Side-chain swaps in a minibinder against a bacterial Aha1-like domain

The target was a bacterial protein containing an Activator of Hsp90 ATPase homologue 1/2-like C-terminal domain. The site comprised a β-strand near its N-terminus, part of a neighbouring strand and a helix near its C-terminus.

Target sequence: MKENDVTLARETDVADSKISIERVFDAPRELVFANWTKAEDVAAWFAPDGFTVLGCDVDAKPGGQWQVTFRSDAGDVHEEFGEFIDVRAPDRLEFTLTQRSNGKSGPKTTVTVNFAEKGGKTHMAFQQSGYTSKDMRDGNAEGWAECFRKLEVHLA

Starting binder, 78 residues: DDDDLEIDDLGGDRYEIRLRNKNADLDELARILIENPEVTMVIQLPDVPYLLVRMPRGYFAIELDDGEVHVRRVPRFS

Backbone model:
């Protein structure tokens, strides 16, 4: 049956593709990188607007674990957590990211972030894969865009 | 190659963009756009025929159609 074949192919294509975000920050790579690897900095920018960070732990080394716990205005508690795969200061991070709300975990995704110096500024190349639907993809992209705006403010 | 892009601010929250390399794909356009000082962020989503681009006047959807660059203002990204 041809319709099932088409559906299967689309599911496989979604699982193999990545969200990509390119961002330029007016800050040196070492500072931008530190903002991804120090808990107090991560806590300042990682949560969406309207959420309160309740806790943040970051062990930025291969095999190290990280987590951010935050609460919505409605009082719901959300967790994001994972494990670092590659940490190469100030050039590159790779880590897993799982989102959990109300005791239910979404898929484990993988994030890569590369940092390049250009003209005294940092070009940050962000990629995330492992999403399971277009709604998840779009929501993650919107959330990251908001967070990176907060990161820009925090770096100033 | 990095200078193969012209951006004209047309006022009224409109831009006109001309790309000299008509063989460019979205990946190359994204790379060229992020090098332009008027562009602060480029978002590329799989299976979407446009880029979401942050410029001084807000967010724009930018796509290629037969070598032509089409620019559309999008609602706020929040």
């Amino acid at each position: 049956m041809k319709e099932n074949d088409v559906t299967l192919a689309r599911e496989t294509d979604v699982a193999d593709s990545k969200i990509s975000i390119e961002r330029v920050f007016d800050a040196p790579r070492e500072l931008v990188f530190a903002n991804w690897t120090k808990a107090e900095d991560v806590a300042a920018w990682f949560a969406p607007d309207g959420f309160t960070v309740l806790g943040c732990d970051v062990d930025a080394k291969p095999g190290g674990q990280w987590q951010v716990t935050f609460r919505s205005d409605a009082g719901d508690v959300h967790e994001e957590f994972g494990e670092f795969i590659d940490v190469r200061a100030p050039d590159r991070l790779e880590f897993t990211l799982t989102q959990r709300s109300n005791g239910k975990s979404g898929p484990k995704t993988t994030v890569t972030v590369n940092f390049a110096e250009k003209g005294g500024k940092t070009h940050m190349a962000f990629q995330q894969s492992g999403y399971t639907s277009k709604d998840m993809r779009d929501g993650n992209a919107e959330g990251w865009a908001e967070c990176f705006r907060k990161l820009e403010v925090h770096l100033a | 190659d990095d200078d193969d892009l012209e951006i004209d601010d047309l006022g009224g929250d409109r831009y006109e963009i001309r790309l000299r390399n008509k063989n460019a794909d979205l990946d190359e356009l994204a790379r060229i756009l992020i090098e332009n000082p008027e562009v602060t962020m480029v978002i590329q989503l799989p299976d979407v025929p446009y880029l979401l681009v942050r410029m001084p006047r807000g967010y724009f959807a930018i796509e290629l159609d037969d070598g032509e660059v089409h620019v559309r203002r999008v609602p706020r990204f929040s």

All structures and binding effects described here were predicted by computation, and none was measured.

In the starting model, the binder's third strand paired with the target, T40, V42 and Q44 making backbone hydrogen bonds to target V24, E22 and S20. The binder's first helix met target E22, V24 and K118, while its loops reached the target helix. Each design was built on and compared with the template, the best sequence up to that point.

1. T40Y+Q44I had a negative predicted effect, so the starting binder remained the template. In the third strand, Y40 packed against target R149 and kept a backbone bond to R23, but lost threonine's pairing with V24. I44 preserved the pairing with target S20 and added packing there, while binder L45 lost touch with target I19. A disturbed strand pairing may have been the cost, though neither swap was tested alone.

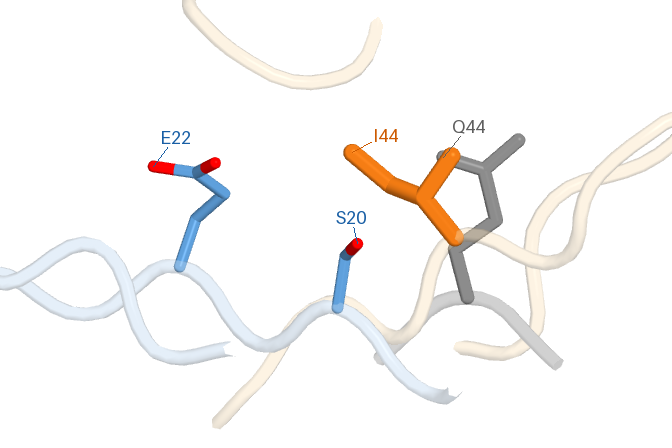
Q44I beside target S20 and E22, with the old side chain in gray, the new one in orange and target residues in blue. Dashes in these pictures mark polar contacts in a single prediction; only those that persist from model to model count as bonds in the text.

2. For R54E the predicted effect was positive, and this design became the template. Arginine, in the fourth strand, had made no lasting contact, whereas glutamate formed a salt bridge with target R23. Binder D47 also gained a bridge to target R137, and binder R76 settled against target R149 despite their like charges. Reversing the charge probably suited a patch presenting R23 and R149.

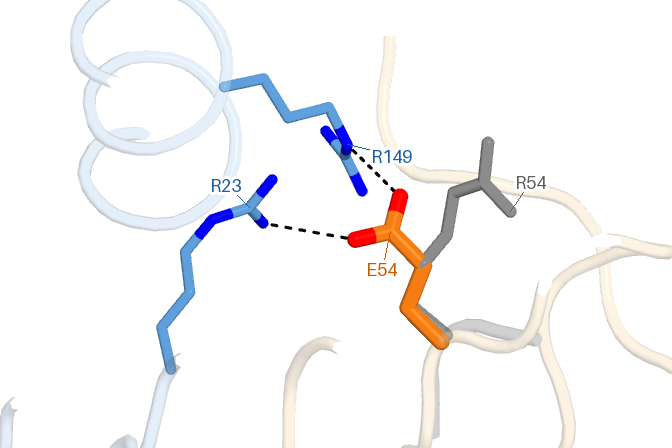
R54E with target R23 and R149.

3. V48K+F77R gave a positive predicted effect, and both loop swaps were carried forward. V48 had only grazed target R137; lysine formed a salt bridge with D138, although it lay near the positive R137. R77 kept phenylalanine's packing on target E142 but not on A145. Binder I34, D47 and E54 gained packing on target H123, K134 and R149, respectively. Basic side chains plausibly suited the helix's acidic residues, but the credit could not be divided.

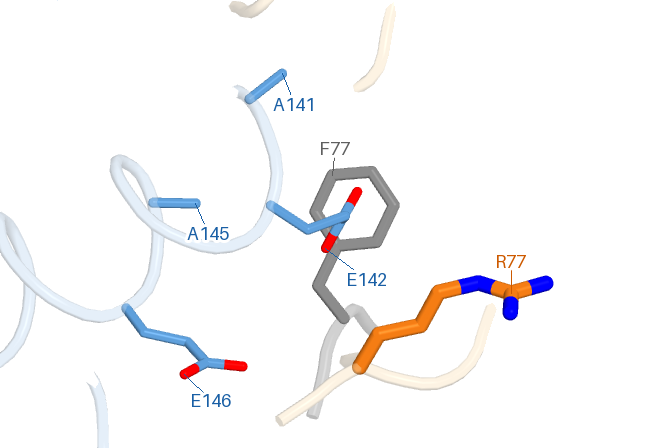
F77R with target A141, E142, A145 and E146.

4. E35D was predicted to have a neutral effect and was not adopted. From the first helix, aspartate made the same salt bridge with target K118 as glutamate had. The shorter acid evidently had enough reach.

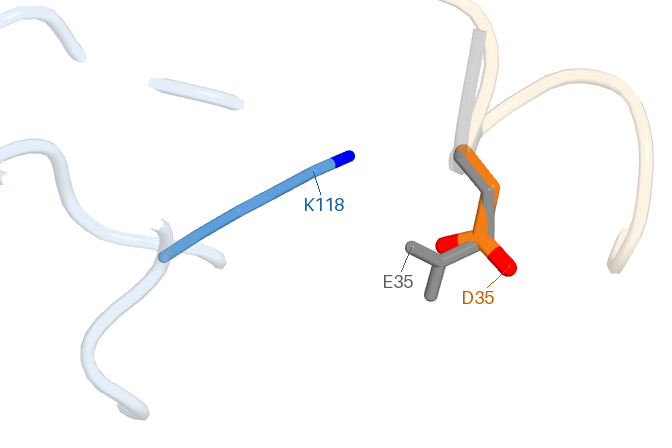
E35D with target K118.

5. With L45N, the predicted effect was strongly negative, and leucine stayed. In the loop after the third strand, it had packed against target I19 and R137. Asparagine still touched I19 and hydrogen-bonded to target D138, but lost the packing on R137. Binder R77 gained a salt bridge with target E146. These polar gains apparently could not replace a hydrophobic group lying against I19 and the aliphatic part of the arginine.

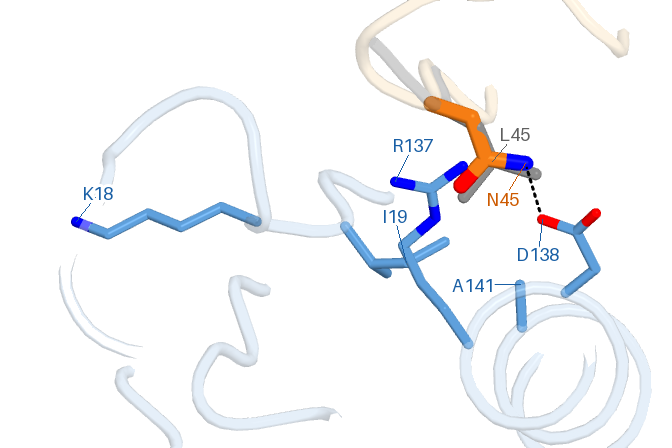
L45N with target I19, R137, D138 and A141.

6. I43T left predicted binding essentially unchanged, and the template stood. Threonine packed on target I21 from the third strand, as isoleucine had, although binder I34 lost contact with target H123. Being β-branched and bearing a methyl group, threonine may have preserved enough of the original shape.

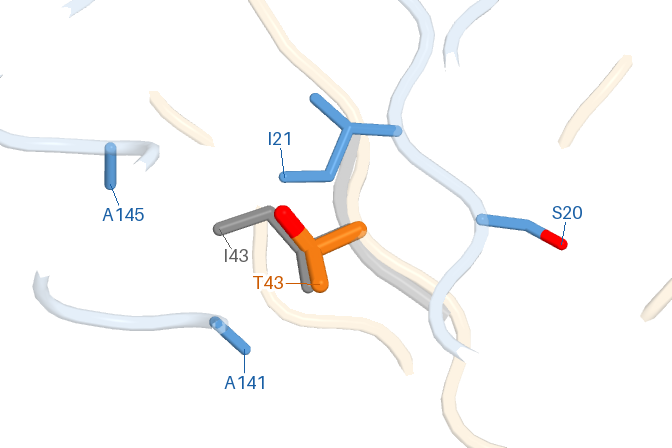
I43T with target S20, I21, A141 and A145.

7. The predicted effect of R76Q was negligible, so it was set aside. In the binder's C-terminal tail, glutamine kept the packing on target R149 while removing a close approach of like charges. That this brought no gain suggested that the repulsion had cost little.

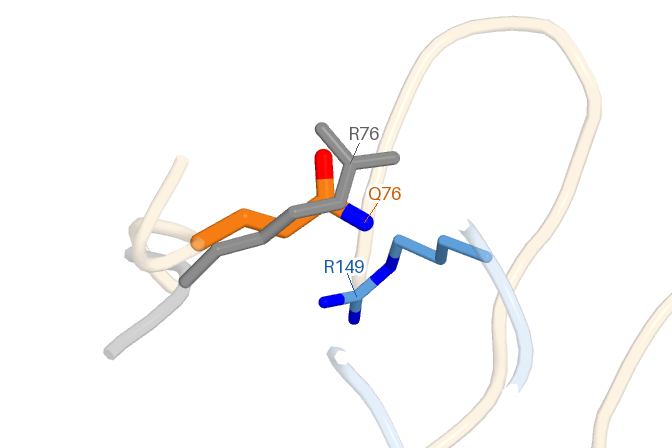
R76Q with target R149.

8. V42F produced a negative predicted effect, and valine was retained. The third-strand backbone bond to target E22 survived, and the ring added packing on that residue. The contacts did not explain the decline, though a bulky ring may have been awkward beside the paired strands.

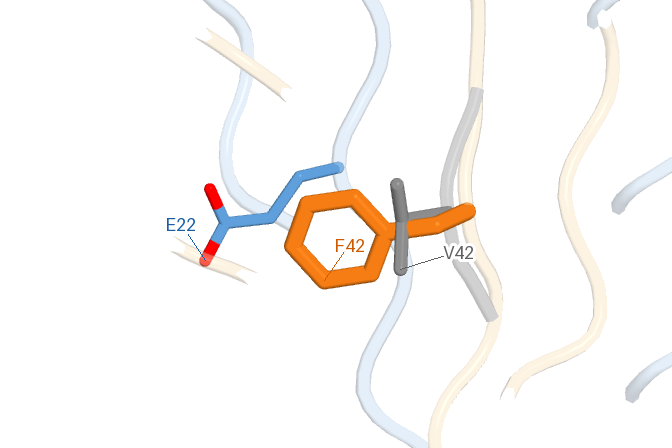
V42F with target E22.

9. L45D+R77Y was strongly negative in its predicted effect, and neither swap was kept. D45 still touched target I19 and exchanged packing on R137 for a salt bridge, but sat near the like charge of D138. Y77 added target A145 to its packing on E142. Binder I34 and E54 lost their packing on target H123 and R149, and binder K48 no longer lay close to target R137. The resemblance to L45N pointed to the loss of leucine, although tyrosine's share was unresolved.

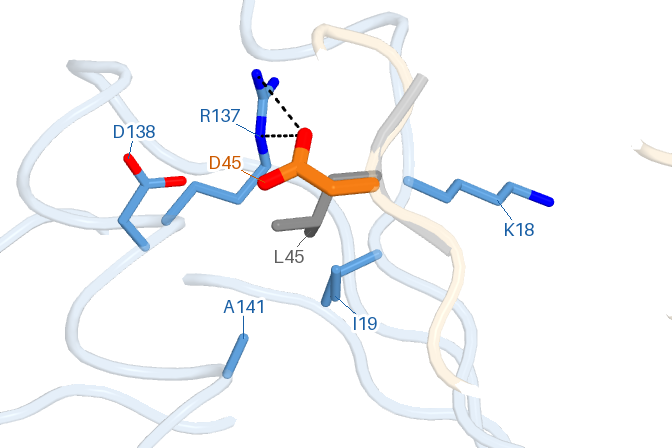
L45D with target I19, R137, D138 and A141.

10. R76S made no appreciable difference to predicted binding and was not carried forward. The small serine scarcely reached target R149, giving up both arginine's packing and its repulsion. Together with R76Q, this suggested that the position contributed little.

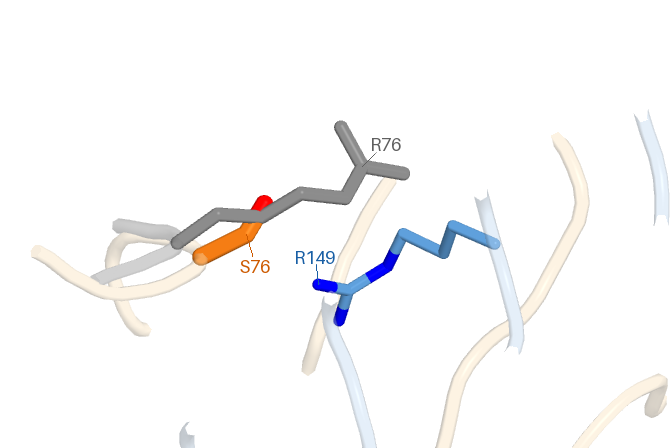
R76S with target R149.

11. A negative predicted effect followed E54L, so glutamate remained. In the template it formed salt bridges with target R23 and R149 and packed on the latter; leucine merely brushed R23. Binder R77 also lost its packing on target E142. Since glutamate outperformed both arginine and leucine, the likely benefit lay in supplying a negative charge, beyond simply removing a positive one.

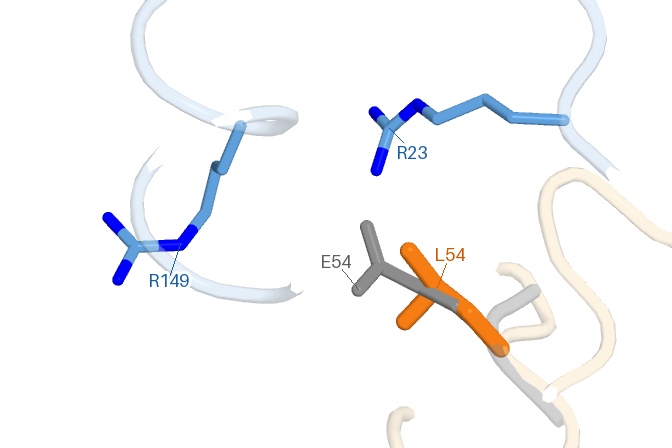
E54L with target R23 and R149.

12. P56K had a positive predicted effect and entered the template. Neither proline nor lysine made a persistent target contact from this loop, and binder I34 lost its packing on target H123. The contacts therefore offered no explanation. A change in loop conformation or overall charge was possible but unproven.

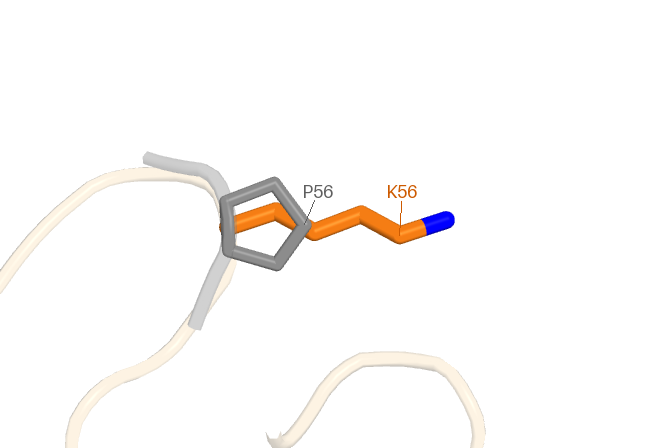
P56K, with no target residue near enough to be drawn.

13. For E35D+M41S the predicted effect was neutral, leaving the template as it was. D35 again kept the salt bridge with target K118. In the third strand, M41 had packed on target I21, R23 and A145; serine retained only R23 but hydrogen-bonded to the backbone of E22. Binder L45 gained packing on target A141. The new contacts may have offset those methionine had provided.

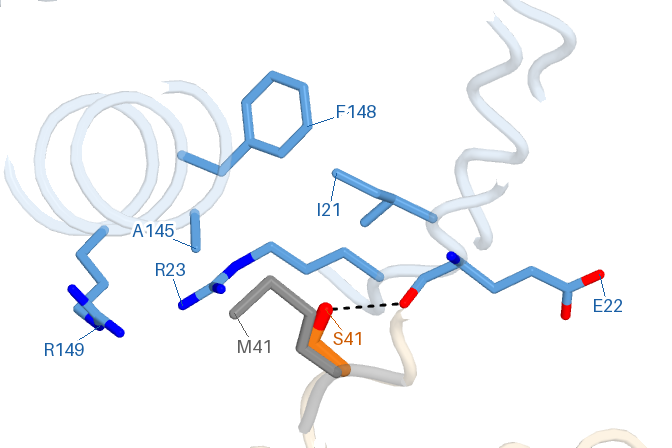
M41S with target I21, E22, R23 and A145.

14. T40S+Y59R had a negative effect on predicted binding and was discarded. S40 lost the backbone pairing with target V24 and lay only loosely against that strand. In the binder's fifth strand, R59 replaced tyrosine's hydrogen bond to target E142 with a salt bridge, but approached the positive R149. Binder I34 gained packing on target R23 and H123 and a backbone bond to K118. This design alone could not show which swap was responsible.

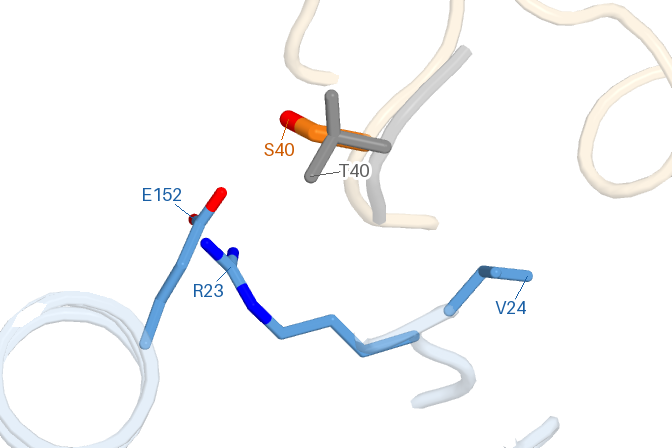
T40S with target R23, V24 and E152.

15. Y59R alone also gave a negative predicted effect, and tyrosine stayed. Arginine again bridged to target E142 while lying near R149. Binder M41 gained packing on target F148, but binder E54 lost its packing on target R149. A neutral hydrogen-bond donor probably suited this place better because it could engage the acid without repelling the nearby arginine.

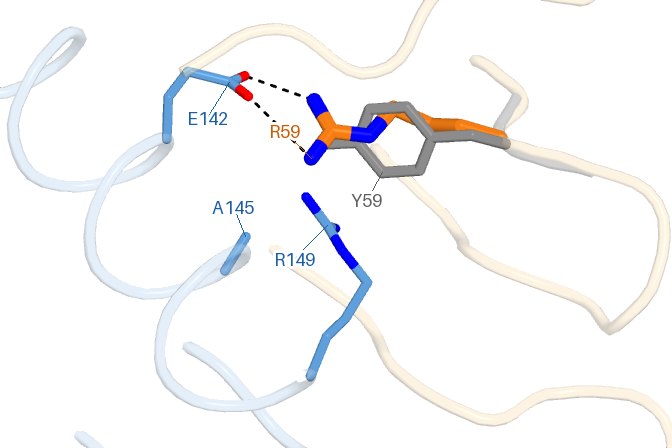
Y59R with target E142, A145 and R149.

16. On its own, T40S was neutral in predicted effect and was not adopted. Serine kept the backbone pairing with target V24, while binder L45 gained packing on target A141 and binder E54 lost packing on target R149. Threonine's methyl group thus seemed dispensable, leaving Y59R the likely cause of the decline in design 14.

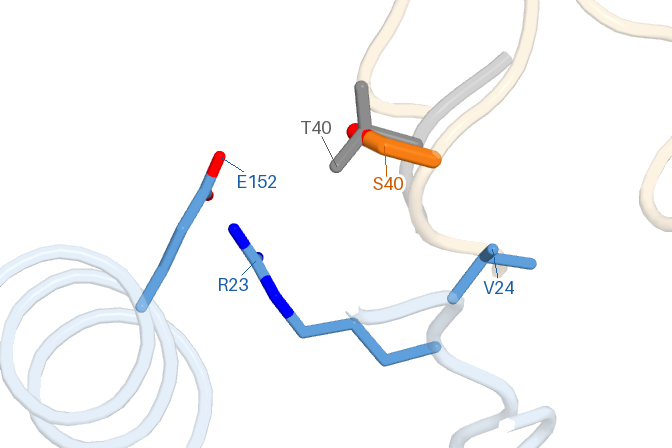
T40S with target R23, V24 and E152.

The best design overall was design 12, carrying V48K+R54E+P56K+F77R. Its predicted binding was far better than that of the starting binder, and its interface was modelled with confidence.

Final sequence: DDDDLEIDDLGGDRYEIRLRNKNADLDELARILIENPEVTMVIQLPDKPYLLVEMKRGYFAIELDDGEVHVRRVPRRS

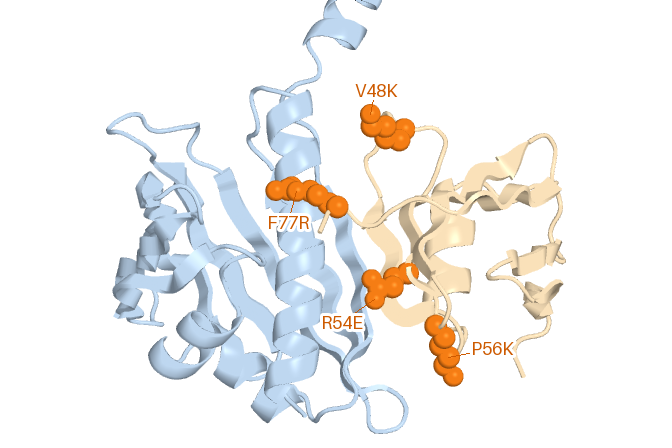
The final complex, with the target in pale blue, the binder in pale orange and side chains that differ from the start as orange spheres.

The predictions favored a binder whose positions 40, 42 and 44 paired through the backbone with target V24, E22 and S20. Threonine or serine served at 40 and valine at 42, while designs with an aromatic ring at either place fared worse. Binder I34 packed on target E22 and V24 alongside this pairing. The strongest preference was for hydrophobic leucine at 45, against target I19 and R137; both designs with a polar replacement had large predicted losses.

Around this core, the predictions favored matching the local charge. Position 54 wanted an acid facing target R23 and R149, and binder D47 bridged to target K134 and R137. Binder K48 and R77, beneficial as a pair, met target D138, E142 and E146. At 59, tyrosine was preferred to arginine for reaching target E142 beside R149. Lysine at 56 helped without an evident contact. There was latitude at 35, where either acid reached target K118, and at 41, 43 and 76. The changes to avoid were a polar residue at 45, loss of the acid at 54, a positive charge at 59 and added bulk along the paired strand.